The surface we are trying to cover belongs to a self-protective colicin-like immunity protein from Bacteroidota. It combines helices bearing tyrosines and acidic side chains, an acidic loop, and the tail of the chain. Our binder is a nanobody, numbered sequentially rather than by an antibody scheme.

Here is the target: MSQQDDLQYDEDDAVKFIRNFLPGEVASKFSDDDINYVIDLIYEFYESKGYMDENNDSEVDIIEDELTEYVITNARKNGFTRFDADDVSMVVQGELEYCDSIGMFE

And here is the starting nanobody: EVQLLESGGGEVQPGGSLRLSCAASGSTSGPPFMSWYRQAPGKQREWVSTIFVKGRTNYAESVKGRFTISRDNAKNTLYLQMSSLRAEDTAVYYCARLSLTRNPSLKILTYWGQGTLVTVKP

A model of the two together, with the target as the first chain:
Amino acid sequence: MSQQDDLQYDEDDAVKFIRNFLPGEVASKFSDDDINYVIDLIYEFYESKGYMDENNDSEVDIIEDELTEYVITNARKNGFTRFDADDVSMVVQGELEYCDSIGMFE
Amino acid sequence: EVQLLESGGGEVQPGGSLRLSCAASGSTSGPPFMSWYRQAPGKQREWVSTIFVKGRTNYAESVKGRFTISRDNAKNTLYLQMSSLRAEDTAVYYCARLSLTRNPSLKILTYWGQGTLVTVKP
Repeated sequence: MSQQDDLQYDEDDAVKFIRNFLPGEVASKFSDDDINYVIDLIYEFYESKGYMDENNDSEVDIIEDELTEYVITNARKNGFTRFDADDVSMVVQGELEYCDSIGMFE
Repeated sequence: EVQLLESGGGEVQPGGSLRLSCAASGSTSGPPFMSWYRQAPGKQREWVSTIFVKGRTNYAESVKGRFTISRDNAKNTLYLQMSSLRAEDTAVYYCARLSLTRNPSLKILTYWGQGTLVTVKP
């Protein structure tokens, strides 16, 4: 019986990893809910890009600046205007590094 | 590579229930971002439901309250519990999964299953 989760992604571990990735002064600006919200926006972006071609398996290149801009823009639309764009970019980078650390990337 | 296999389709009476499964195999490390789509005869494939990496769910308005998406991480399997089925639910149901690559660049890889037929008889 496998004792490791087949998915390996753990939401609490992701937040913890991101906090350790960020400079301390940046990390102090984000609550756990704030970090989770940024993560939600990242995966909303992935969905919007990944399911555009519904006929076949597909591969879509992501420009990381485009991802970051999407997160910042959509956070602002929802009233999350207090965060510096550079800080949000670091949270996005932290999520990518978490995924890398657990072998999520193929 | 990710490979997806749907099962659980069949014939059912109006008002009936079915549970669809989608087993994922291959390179499935990390949480599945997975969705159900369906395609009725003569129509374009349409989105039905998504379960996000953190477990949040979303549904097309036409199925909200009748269908429930869920997953079993230990079995690497996605489910769609369908209830109060109607004739307009007749379709081939497909599961889809996103995977990510990075190195040299970030890419989204999208995989589709072969589909399972659901027929709601009048």

Every structure and binding outcome here is a computed prediction, with no experiment behind it.

At the start, the binder's CDR3 runs along target S58 to I62, pairing backbone with backbone, and reaches the tail at F105 and E106. CDR1, CDR2 and part of the framework meet the helical surface around target E47 and Y51. This design is our first lead, and each mutant is built on the current lead and compared with it.

## Mutant 1: G30V

G30V, in CDR1, gives a large predicted gain. The glycine only grazes target M104, whereas the valine makes a backbone hydrogen bond with target G103. Nearby, binder S29 and P32 settle against target E106 and Y43, though binder P31 leaves target M104. Since the new bond uses backbone atoms, valine may act by restricting the loop's shape. This mutant becomes the current lead.

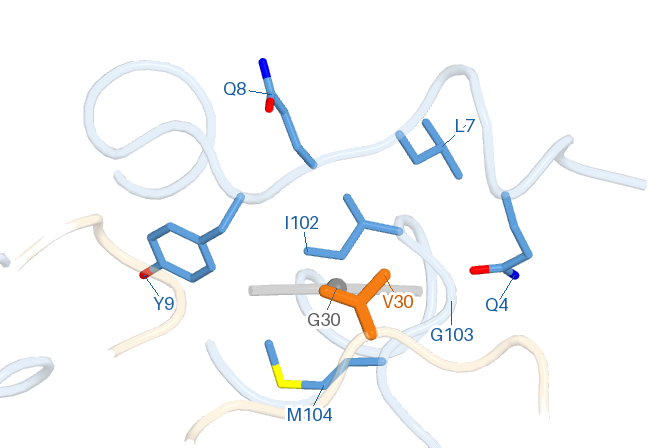
G30V near target G103 and M104, with the old residue gray, the new one orange and target residues blue. In every panel, a dashed line is a polar contact in that particular model; a bond that most other predictions lack is treated as absent in the text.

## Mutant 2: R102F/I108Q/Y111N

Together, the CDR3 mutations R102F/I108Q/Y111N are expected to hurt badly. In the lead, R102 forms salt bridges with target E64 and E97, I108 nestles among target Y46, K49 and I62, and Y111 hydrogen-bonds to target E106. The mutant cannot be placed reliably, so we can only suspect that removing this chemistry is responsible.

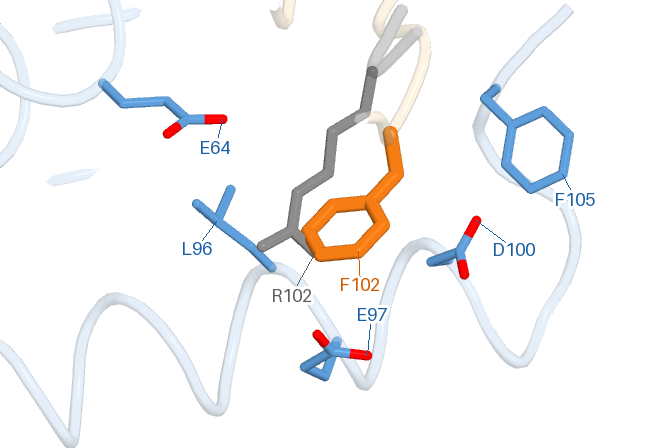
R102F, with target E64, L96, E97 and F105.

## Mutant 3: P32L

P32L brings a predicted loss. The CDR1 proline rests on target Y43 and M104; leucine keeps Y43 but trades M104 for Y46. Meanwhile, binder S35 loses its hold on target Y51. Perhaps the rigid proline helps position the rest of the loop.

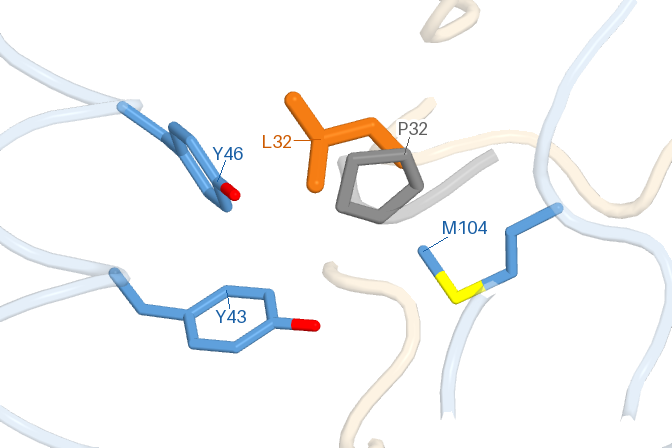
P32L beside target Y43, Y46 and M104.

## Mutant 4: V30S/K54R/T101S

With V30S/K54R/T101S, we see a predicted loss. Serine at 30 lacks the backbone bond to target G103, and serine at 101 drops a hydrogen bond to the backbone of target E106. In CDR2, arginine adds hydrogen bonds to target Y9 and N36 but gives up lysine's salt bridge to E11. We cannot assign the loss to any one mutation.

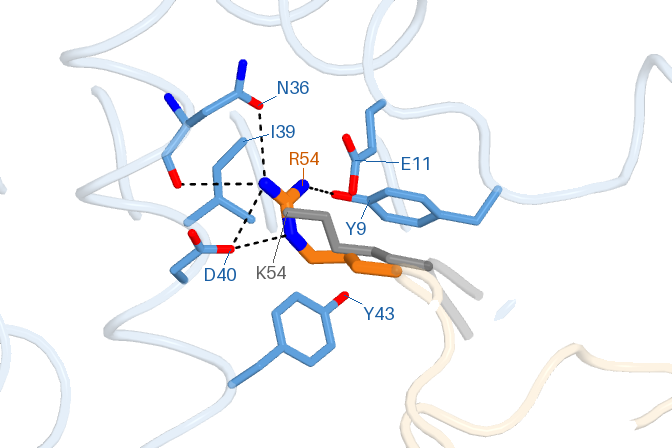
K54R among target Y9, E11, N36 and D40.

## Mutant 5: T110Y

T110Y is expected to hurt. This CDR3 threonine lies against target Y51 and hydrogen-bonds to its backbone. Tyrosine keeps the backbone pairing with target S58 but turns to K49 and N56, and binder S35 also lets go of target Y51. The ring may be too bulky to preserve that arrangement.

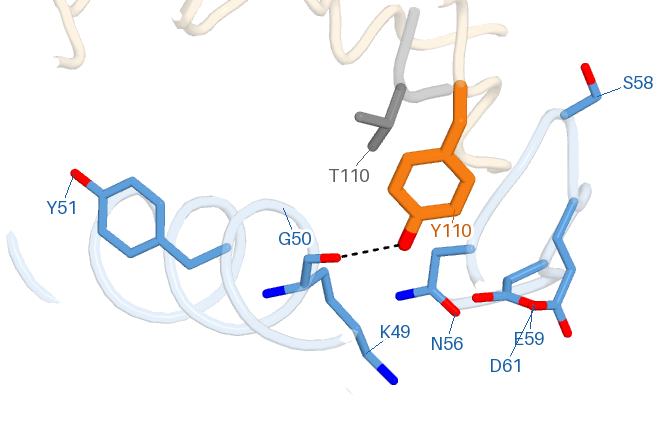
T110Y with target K49, Y51, N56 and S58.

## Mutant 6: N58Y

N58Y leaves predicted binding essentially unchanged. Neither side chain at this CDR2 position makes lasting contact with the target, which probably explains the indifference, although binder Y111 loses its hydrogen bond to target E106. The mutation is not carried forward.

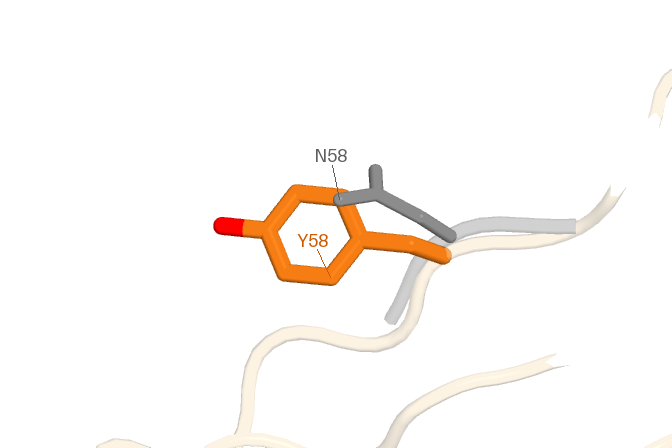
N58Y, with no target residue near enough to draw.

## Mutant 7: S29L/S99V/L109K

The result for S29L/S99V/L109K is a predicted loss. Both serines, in CDR1 and CDR3, hydrogen-bond to target E106, which leucine and valine side chains cannot do. Binder L109 leans on target E59, while lysine merely brushes it despite the complementary charge. Depriving E106 of polar partners is a plausible cause, though it is not isolated here.

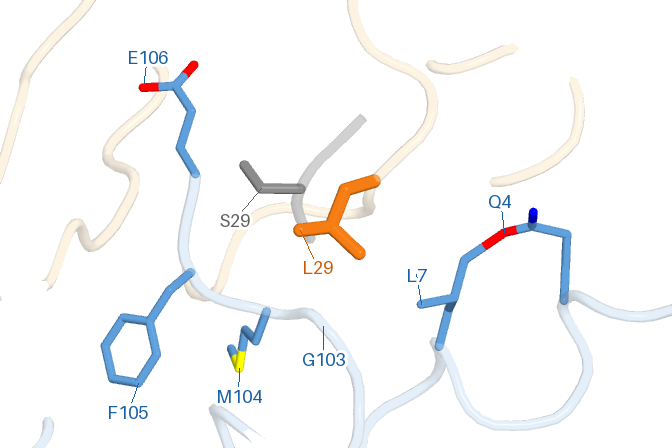
S29L near target G103, F105 and E106.

## Mutant 8: V30Y/A96M/I108D

A large predicted loss follows from V30Y/A96M/I108D. Tyrosine keeps the backbone bond to target G103, but methionine loses alanine's contact with target Y51. Aspartate gives up isoleucine's seat among target Y46, K49 and I62 and its backbone pairing with V60, bonding to the I62 backbone instead. The binder shifts as a whole. A negative charge probably suits this nonpolar spot on an acidic target poorly.

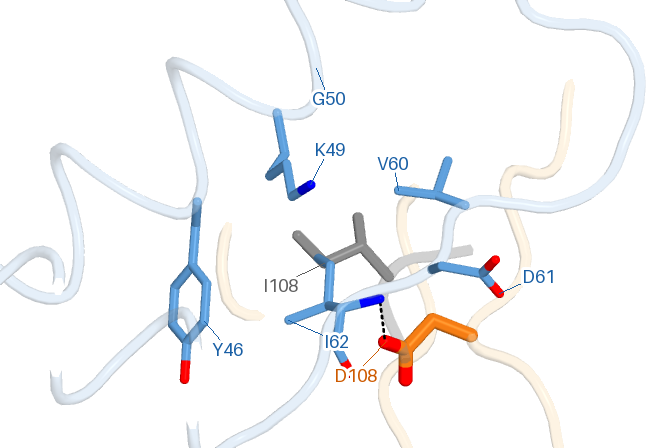
I108D with target Y46, K49, V60 and I62.

## Mutant 9: K54N/T101Y/I108N

K54N/T101Y/I108N is expected to hurt severely. Asparagine at 54 loses the salt bridges to target E11 and D40, and tyrosine at 101 loses the hydrogen bond to target E106. Asparagine at 108 bonds to the backbone of target V60 and I62 but leaves Y46 and K49. Again the binder moves, and the new hydrogen bonds apparently cannot compensate.

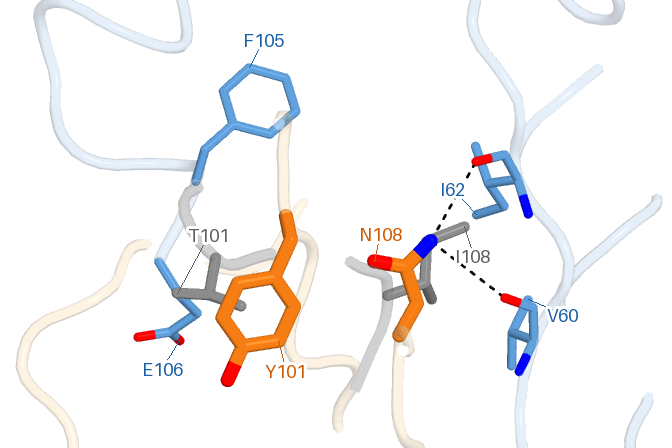
I108N and T101Y near target V60, I62, F105 and E106, with the old binder overlaid on the new pose.

## Mutant 10: K54R

On its own, K54R produces a predicted loss. Arginine retains the salt bridges to target E11 and D40, adds hydrogen bonds to Y9 and N36, and reaches Y43, so the local contacts do not explain the result. Farther away, binder L98 leaves target G50 and Y51, and binder F33 moves from target Y43 to Y46.

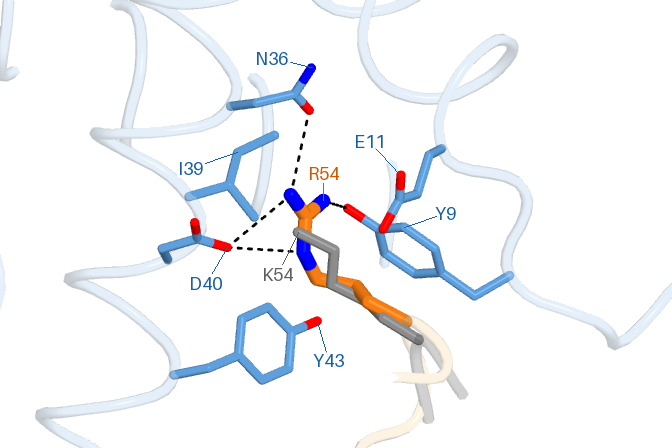
K54R beside target Y9, E11, N36, D40 and Y43.

## Mutant 11: S27Y/S35R/L100I

For S27Y/S35R/L100I, the predicted loss is large. Binder S35 touches and hydrogen-bonds to target Y51, whereas arginine goes to the backbone of target E47. Isoleucine at 100 keeps most of leucine's contacts but loses target M104, and tyrosine at 27 finds no steady partner. Binder A96 also leaves target Y51, so crowding there may contribute.

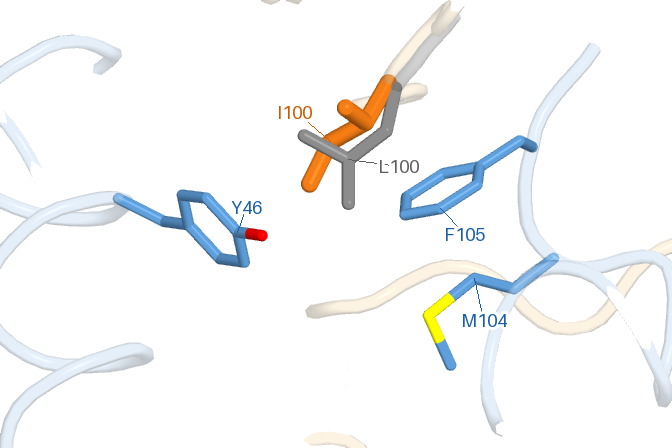
L100I with target Y46, M104 and F105.

## Mutant 12: S35T

S35T is expected to hurt. Threonine preserves the hydrogen bond to target Y51 but loses serine's close fit, and binder T110 and W112 each lose an interaction with that tyrosine. The difference is just a methyl group, which suggests there is little spare room here.

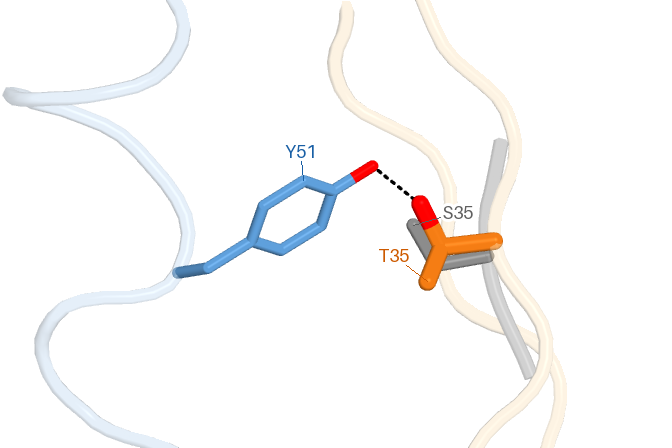
S35T next to target Y51.

## Mutant 13: S27R/T101W/L106Y

S27R/T101W/L106Y comes out as a large predicted loss. Arginine gains a salt bridge with target E106, and tyrosine adds a hydrogen bond to target Y46 while keeping leucine's contacts. However, tryptophan loses threonine's bond to the target E106 backbone, and binder T110 loses its bond to target Y51. Extra bulk may strain CDR3, but the contacts hardly account for so large an effect.

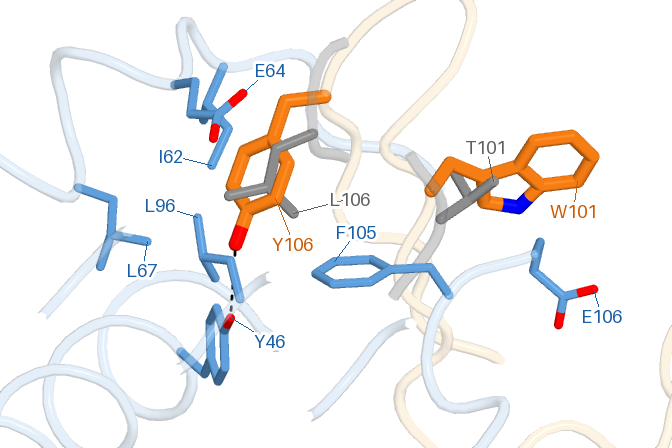
L106Y and T101W with target Y46, I62, F105 and E106.

## Mutant 14: K54H

We get a predicted loss from K54H. Lysine forms salt bridges with target E11 and D40. Histidine, shorter and mostly neutral, hydrogen-bonds to D40 and touches target Y9 and Y43, but misses E11 and I39. Lost charge may matter, although arginine has shown that charge alone is insufficient.

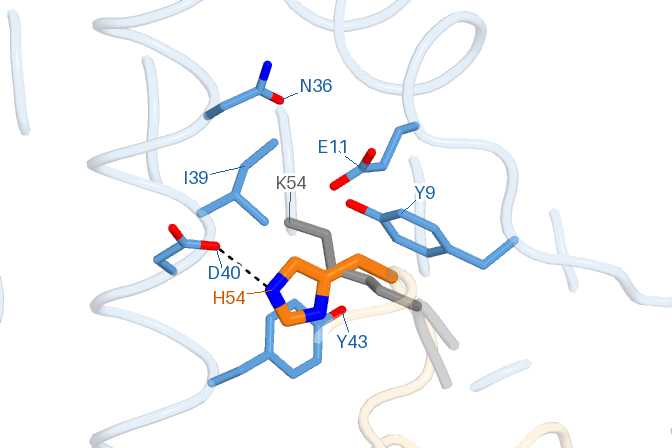
K54H among target Y9, E11, D40 and Y43.

## Mutant 15: L109H/T110K/Y111H

L109H/T110K/Y111H, at the end of CDR3, is expected to hurt greatly. Histidine at 109 still meets target E59. Lysine at 110 keeps the backbone pairing with target S58 but moves from Y51 to G50, and histidine at 111 loses tyrosine's contacts with target D57 and E106. Either change could contribute. The current lead still carries only G30V.

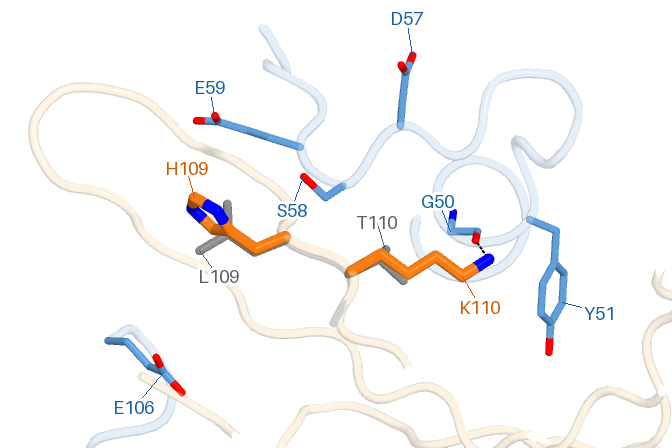
T110K and L109H near target G50, Y51, S58 and E59.

## Mutant 16: K54R/L98G/T101S

K54R/L98G/T101S is expected to help, and it becomes the current lead. Arginine keeps the salt bridge to target D40, loses the one to E11, and hydrogen-bonds to Y9 and N36, including the N36 backbone. Glycine removes leucine's contacts with target G50 and Y51, and serine only skims target E106. Binder F33 now reaches target Y46 and Y51, possibly using the vacated space, while binder V30 settles on target M104.

Notice that K54R gives a predicted loss alone, and also alongside V30S/T101S. That makes L98G interesting, but it is never tested alone, so the credit belongs to the combination.

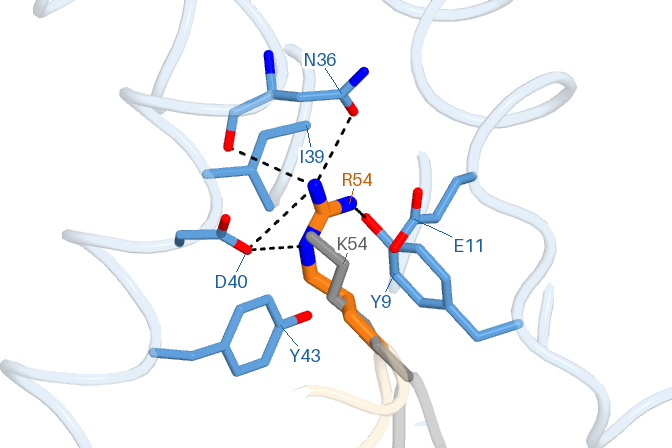
K54R with target Y9, N36, I39, D40 and Y43.

## What the target asks of a binder

The best design overall carries G30V/K54R/L98G/T101S, with a confidently modelled interface and a large predicted gain over the start.

Its sequence is: EVQLLESGGGEVQPGGSLRLSCAASGSTSVPPFMSWYRQAPGKQREWVSTIFVRGRTNYAESVKGRFTISRDNAKNTLYLQMSSLRAEDTAVYYCARGSLSRNPSLKILTYWGQGTLVTVKP

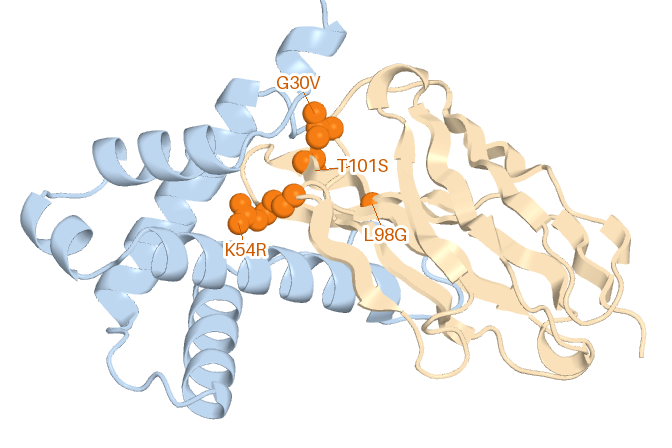
The final complex, with the target pale blue, the binder pale orange and side chains that differ from the start as orange spheres.

The predictions favor a CDR3 that pairs with the backbone of target V60, I62 and E106 and lays hydrophobic L100, L106 and I108 across the patch formed by target Y46, I62 and F105. Around that core, binder R54, R56, R102 and K107 meet acidic side chains, while serines at 27, 29 and 99 hydrogen-bond to target E106.

In CDR1, they favor valine at 30 and proline at 32. Around target Y51, they favor small binder residues, S35, A96 and T110, flanked by aromatic F33, Y37 and W112. At binder position 54 they prefer a long, positive side chain: lysine among the single changes, and arginine in the company of L98G/T101S.

They disfavor extra bulk at binder positions 35 and 110. On the less direct evidence of combined mutations, they also argue against polar residues at 108, large aromatics at 101, and removing the hydroxyl partners of target E106. Finally, extra hydrogen bonds or positive charges do not ensure a predicted gain, even on this acidic surface, so judge each mutation by what happens across the whole interface.